User: What surface does this minibinder cover on its target, a DUF559 domain-containing protein?

Target sequence: MDDLAERLAELTFAGLTQDEVTGRIIDEVAAWGLARGWRVYRRAPSVVRLPPPMDKQHSVLDVALARPAAPPIVVEVDHTDRRRTVDKLLAEAEAGRIAVWIRWGPGRFNEPPAPIHMIGLPVTRGQGRYSRRSGPDRPAPTHSAAPPTAGEAAELPLPEAAESPLPEQGGRRL

Starting binder: DNELRSARFEFDGQPFTVSWRKDGDYEYLAAKKEATGEIWFFARLRVNGEWIEKDYDNDQDLMLAVIRVVDAAQ

Predicted complex (target, then binder):
Amino acid sequence: MDDLAERLAELTFAGLTQDEVTGRIIDEVAAWGLARGWRVYRRAPSVVRLPPPMDKQHSVLDVALARPAAPPIVVEVDHTDRRRTVDKLLAEAEAGRIAVWIRWGPGRFNEPPAPIHMIGLPVTRGQGRYSRRSGPDRPAPTHSAAPPTAGEAAELPLPEAAESPLPEQGGRRL
Amino acid sequence: DNELRSARFEFDGQPFTVSWRKDGDYEYLAAKKEATGEIWFFARLRVNGEWIEKDYDNDQDLMLAVIRVVDAAQ
């Protein structure tokens, strides 16, 4: 998790909408998983169902990362403090996944219950748009970063009766 | 009647669709942002002629907008 947090700390943007910031963060998580040689699923089905009135469908995780010989990582990206996200991530952790909650915004972030891992991304807000400068003095070492190599990808374990996820650009939460 | 009903409304300058269903004393509500497909869930329970709301997604401003639309449709 510290490796993902360090990667996200370098994320910058200027004057993006809320939806654009969320999409940028999801893209960065996906890129991180691909760089690690993992299989990356956007909008992956969660172990929990949506609440009524949509309770015949599974909820959707922003990103799921299937790792060889290690628990999958599931990631939710939120601008606001969504209680349903916390409940979903707790259920994912009970199912044996590493649960990550990425919170972003101009304010402070309340800590979630264990075992959820939270990564906070502070931004500045101006005129309904959001900006982020580089994090303090932690540039990634460029000469020590290897490009991802194609490797054996693990399949994401899916809940019974869940539909297989399809990759989708700029995935959306359900 | 347990039929799923729906209505469109605007929130923060963006189009949304609310879908809701009554089930006994409960009313279950889902608000979907049309531009992104993001969805928020609420419920309310009638107790002694008054509503008690439950906000699964911790968005009180959206919940109040949703309830206003649903009340106006009934």

Model: It covers a largely nonpolar target loop, Leu50 to Met54, and a charged stretch around Asp81, Arg82, Arg83 and Arg84. The binder's Phe41 lies against that loop and Arg84, while its Ile39 and Tyr56 make backbone hydrogen bonds along the charged stretch. Its Lys33 pairs with Asp19 on a target helix. Every structure and binding effect described here is computed, not measured.

User: Predicted gain, loss or no change from p.Leu4Tyr in the binder?

Model: A large predicted loss. Leu4, in a binder loop, rests against target Pro53. Tyrosine keeps that contact and adds a hydrogen bond to the proline's backbone, but binder Arg21 loses Pro53 and binder Ala30 loses target Met54, which Ile39 now touches. The bigger ring may disturb its neighbours more than the new bond is worth.

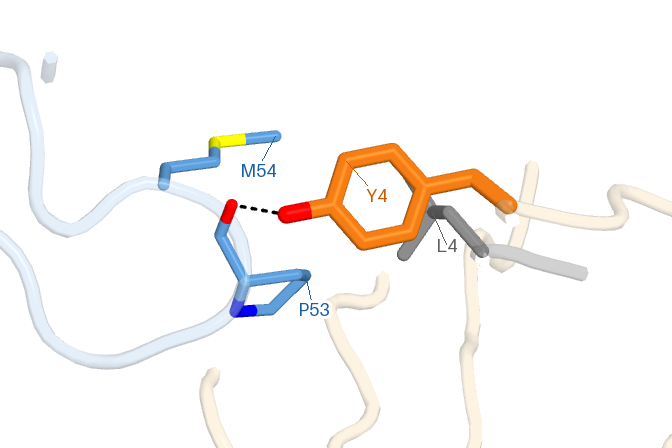
The p.Leu4Tyr change beside target Pro53 and Met54, with the old side chain gray, the new one orange and target residues blue. Throughout, dashed lines are the polar contacts of just the one model drawn; only those that persist from model to model count as bonds in the text.

User: Is the p.Lys33Tyr mutant expected to be a stronger binder?

Model: No, it's predicted to be much weaker. Lys33, on the binder's third strand, forms a salt bridge with target Asp19. With tyrosine, no reliable bound arrangement emerges. An uncharged ring cannot replace that ion pair, which suggests the positive charge matters here.

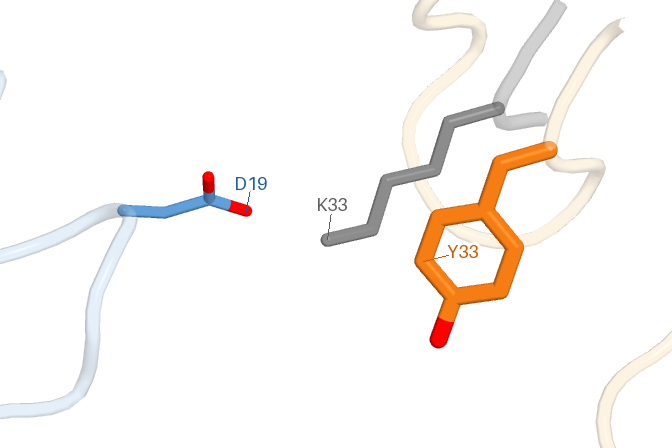
The p.Lys33Tyr change with target Asp19.

User: Before I put p.Ser19Gln on the order sheet, is it predicted to hurt binding?

Model: Yes, modelled binding suffers. The binder's Ser19, on its second strand, only grazes target Pro53 and Met54. Glutamine reaches Met54 properly, but the binder shifts on the target. A longer polar side chain may be awkward to accommodate beside this nonpolar loop.

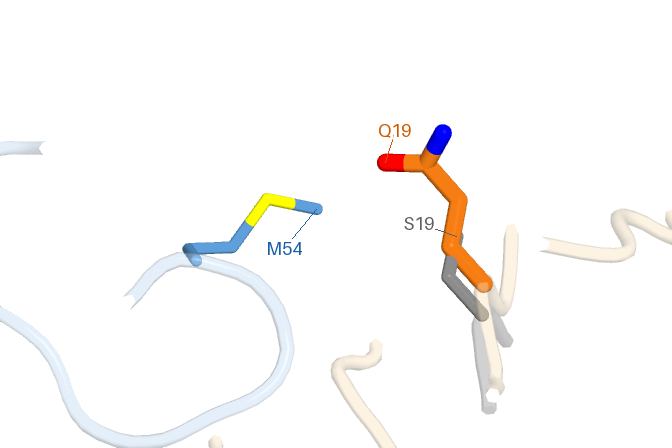
The p.Ser19Gln change with target Met54.

User: Up, down or flat: predicted binding after p.Phe41Tyr?

Model: Sharply down. Phe41, on the binder's fourth strand, nestles against target Leu50, Pro51, Pro52, Pro53, Met54 and Arg84. Tyrosine adds only a hydroxyl, yet the complex can no longer be modelled with confidence. That polar group probably finds neither room nor a partner there.

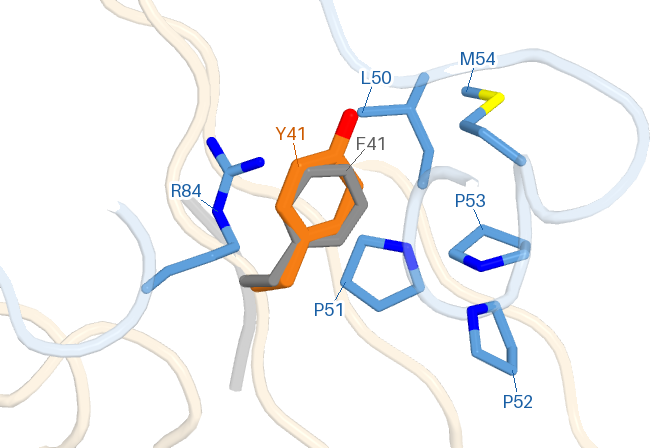
The p.Phe41Tyr change with the target's Leu50 to Met54 loop and Arg84.

User: Would the binder be expected to bind better or worse after p.Phe41Trp?

Model: Far worse, by the prediction. Phenylalanine's contacts with the loop and Arg84 give way to an uncertain placement of the whole binder. Tryptophan is also aromatic and largely hydrophobic, so its bulk is the likely problem.

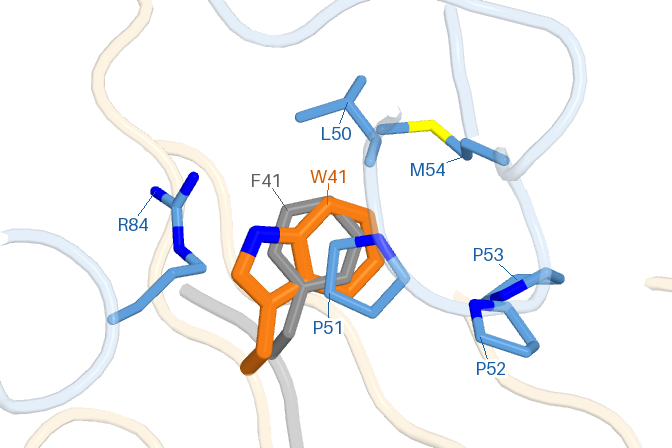
The p.Phe41Trp change with target Leu50 through Met54 and Arg84.

User: Does p.Arg21Phe give a computed gain, a loss or no change?

Model: A large computed loss. Arg21, on the binder's second strand, lies against target Pro53. Aromatic rings often sit well on proline, but this mutant has no dependable docked position. The site may need arginine's flexibility or its polar tip.

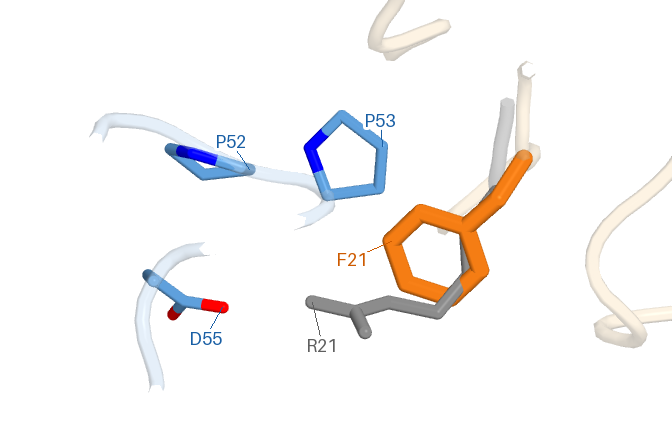
The p.Arg21Phe change near target Pro52, Pro53 and Asp55.

User: Does p.Leu4Gly make a stronger binder in the predictions?

Model: No, a weaker one is predicted. Glycine gives up leucine's contact with target Pro53, and the binder shifts. Its Phe41 also loses Pro53, while its Ile39 picks up Met54. Taken with the tyrosine result, this suggests position 4 suits a medium-sized hydrophobic side chain.

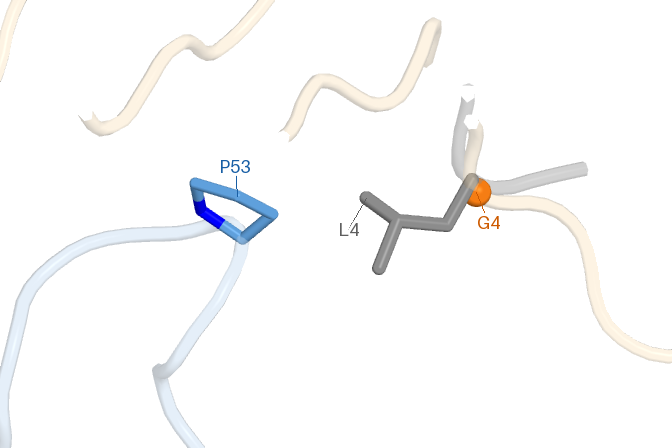
The p.Leu4Gly change with target Pro53.

User: Before I order p.Phe41Val, should I expect it to hurt binding?

Model: No, it's predicted to be essentially neutral. Of phenylalanine's target partners, valine keeps only Pro51. The binder shifts, and its Glu38 no longer sits near the like-charged target Asp19, which might offset some lost packing. A smaller nonpolar residue seems tolerated where larger rings are not. Without a gain, Phe41 stays.

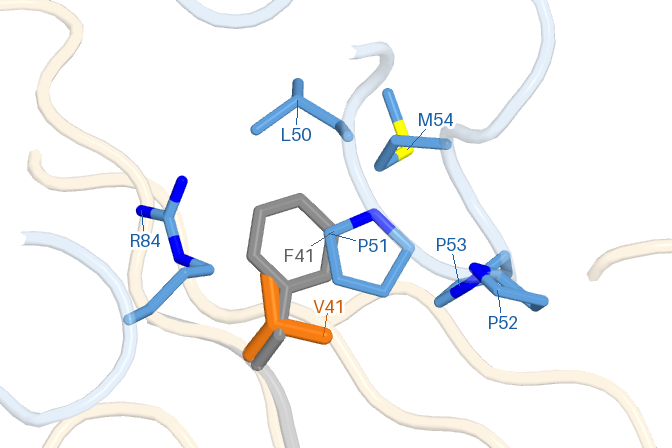
The p.Phe41Val change with the target's Leu50 to Met54 loop and Arg84.

User: And is modelled binding up, down or flat after p.Phe41Asp?

Model: Far down in the model. No convincing complex forms, even though target Arg84 is among phenylalanine's neighbours and could attract an acid. Since valine is tolerated, small size alone is an unlikely cause. Burying a charge against leucine, prolines and methionine is probably too costly.

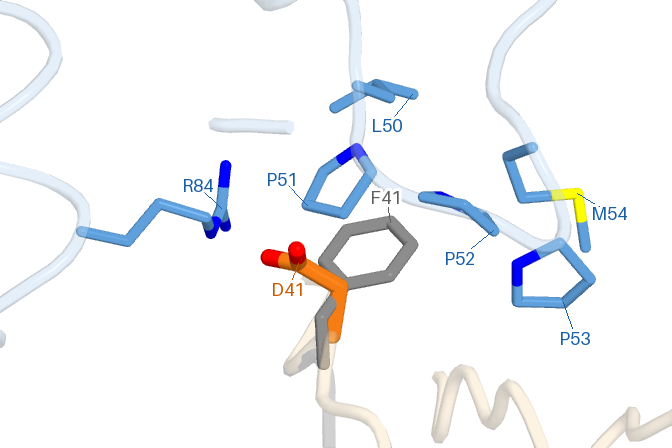
The p.Phe41Asp mutant laid onto the earlier design's pose, with target Leu50 through Met54 and Arg84.

User: Is binding predicted to be better or worse after p.Trp40Asp?

Model: Much worse, the prediction says. Trp40, on the binder's fourth strand, leans on target Arg82. Aspartate could in principle pair with that arginine, but the binder finds no trustworthy position. Aspartate is a poor strand former, so it may unsettle the segment carrying Ile39 and Phe41.

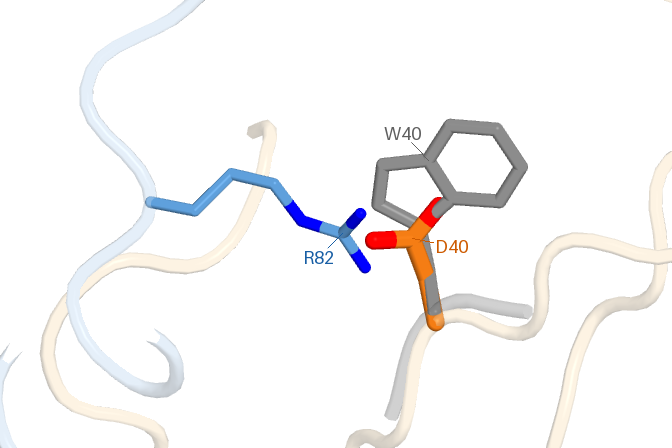
The p.Trp40Asp mutant laid onto the earlier design's pose, with target Arg82.

User: Gain, loss or no change in predicted binding from p.Glu38Thr?

Model: A predicted loss. Glu38, on the same binder strand, forms salt bridges with target Arg82 and Arg173, though it also lies near target Asp19. Threonine holds no lasting contact with the target, and the binder moves. The attraction to the arginines apparently outweighs the repulsion from the aspartate.

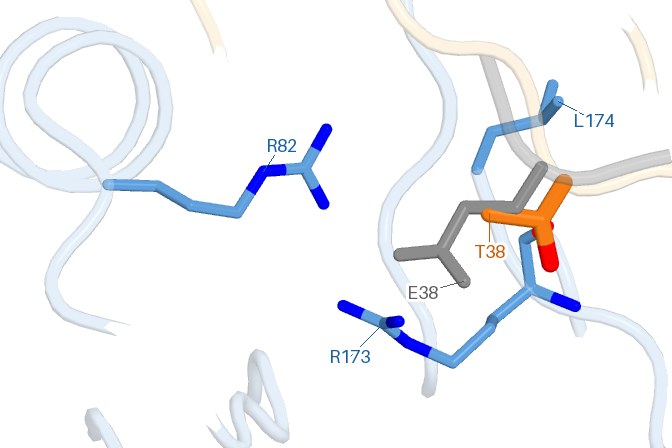
The p.Glu38Thr change with target Arg82, Arg173 and Leu174.

User: Is the p.Tyr28His mutant modelled as a stronger binder?

Model: Yes, it's predicted to be stronger. On the binder's third strand, tyrosine and histidine both lie against target Pro52 and Pro53. The smaller ring may fit more comfortably, but the unchanged contacts don't establish why. This becomes the best design so far, and His28 carries forward.

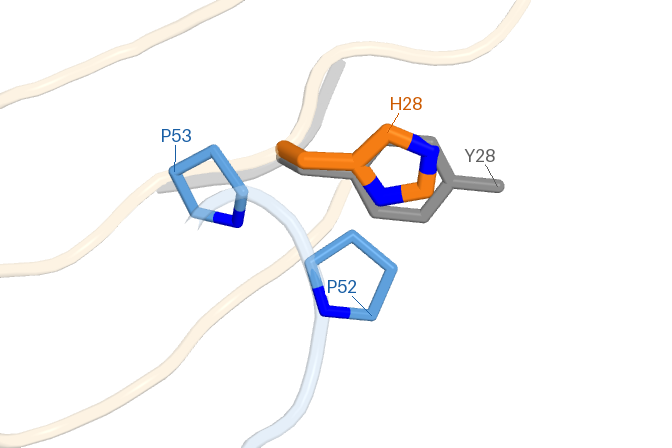
The p.Tyr28His change with target Pro52 and Pro53.

User: Before p.Val47Thr goes on the order sheet too, is it expected to hurt?

Model: No, it's actually predicted to help, compared with the His28 design. Position 47 is in a binder loop, and neither residue makes steady contact with the target, so contacts don't explain the gain. Threonine has valine's shape with a hydroxyl in place of a methyl, which might suit a loop exposed to water. Thr47 joins His28 in the best design so far.

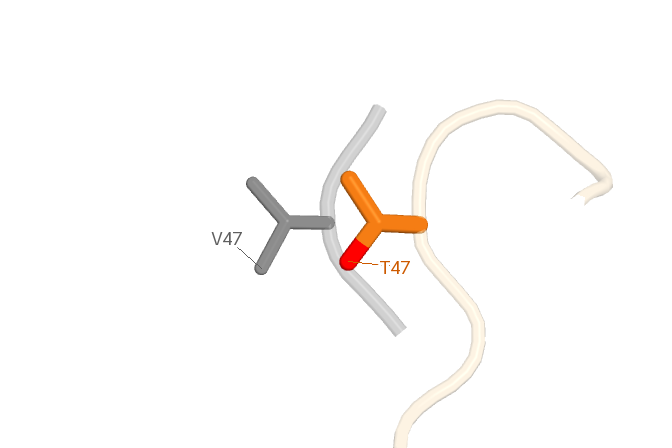
The p.Val47Thr change, with no target residue close enough to draw.

User: Up, down or flat: computed binding once p.Lys54Leu is added?

Model: Steeply down, as computed. Neither residue at this binder loop position holds on to the target, yet contacts elsewhere rearrange. Binder Asp55 gains salt bridges with target Arg82 and Arg84, binder Ile39 touches target Leu174, and binder Glu38 moves away from the like-charged target Asp78. However, binder Tyr56 loses its backbone hydrogen bond with Arg84, and Phe41 loses Pro53. Leucine may reshape the loop at a cost the new ion pairs cannot repay. Lys54 stays.

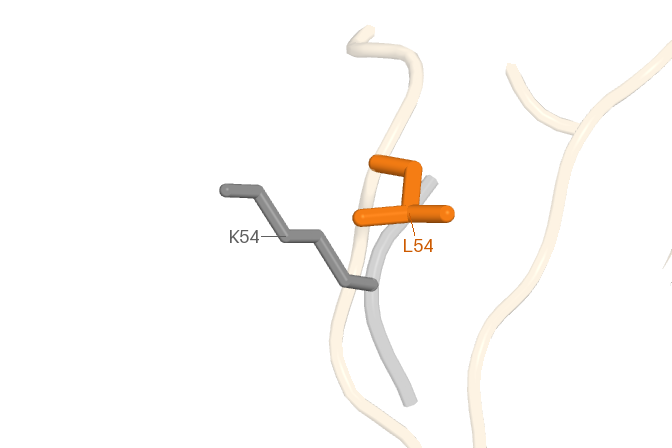
The p.Lys54Leu change, with no target residue near enough to show.

User: Would the best design so far be expected to bind better or worse after p.Tyr56Glu?

Model: Better, according to the prediction. In that same binder loop, Tyr56 makes a backbone-to-backbone hydrogen bond with target Arg84, whereas glutamate bonds to the backbone of Arg83. Binder Asp55 now lies against Arg82 and forms a salt bridge with Arg84, and binder Asp57 gains a hydrogen bond to target Thr80. Binder Trp40 loses its contact with Arg82, Asp57 stops resting on Arg84, and Glu38 leaves the vicinity of target Asp78. A more acidic loop plausibly settles better against this arginine-rich stretch. Glu56 is kept.

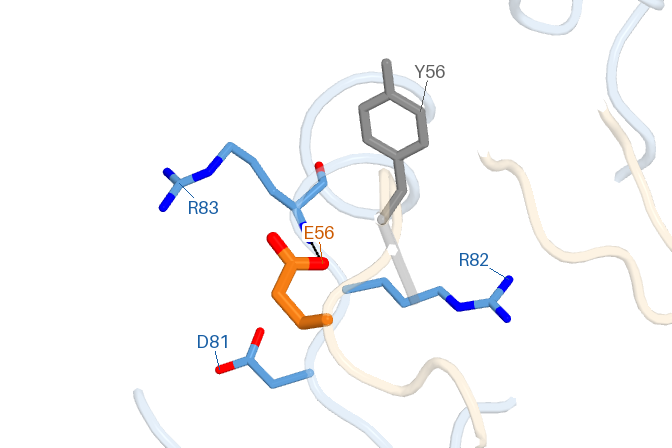
The p.Tyr56Glu change, with the old binder laid onto the new pose beside target Asp81, Arg82 and Arg83.

User: Which design comes out best overall?

Model: The one combining p.Tyr28His, p.Val47Thr and p.Tyr56Glu. It is predicted to bind far better than the starting binder, with a confidently modelled interface.

Final binder: DNELRSARFEFDGQPFTVSWRKDGDYEHLAAKKEATGEIWFFARLRTNGEWIEKDEDNDQDLMLAVIRVVDAAQ

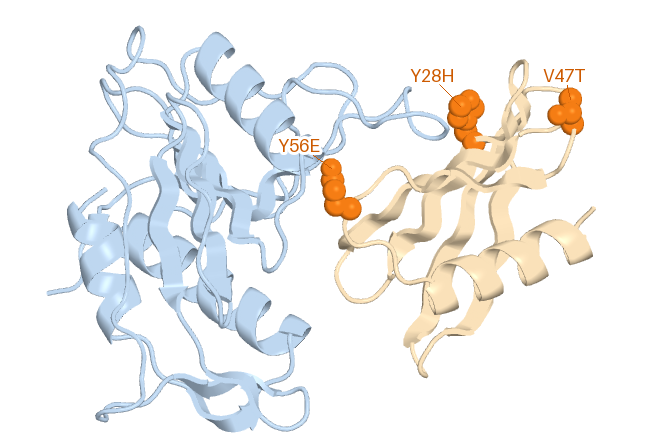
The whole final complex, with the target pale blue, the binder pale orange and the side chains that differ from the start as orange spheres.

User: So what does this target want from a binder?

Model: Against its proline-rich loop, the predictions favor closely fitted side chains: leucine at binder position 4, a small serine at 19, histidine at 28 and a nonpolar residue at 41, where phenylalanine and valine fare similarly. They also favor keeping Arg21, which in the final model hydrogen-bonds to the backbone of Pro53 and pairs with the target's Asp55.

Elsewhere they favor complementary charge: binder Lys33 for target Asp19, and binder Glu38, Asp55, Glu56 and Asp57 along the stretch from Thr80 to Arg84. Binder Ile39 supplies backbone hydrogen bonds there. Trp40 and Lys54 seem worth retaining, possibly for structural reasons, and threonine is preferred to valine at 47.

The predictions disfavor aromatic replacements at 4, 21 and 33, glycine at 4, extra bulk or an acid at 41, aspartate at 40 and removing the charge at 38. An added hydrogen bond or salt bridge is no assurance of a predicted gain when the surrounding fit is disturbed.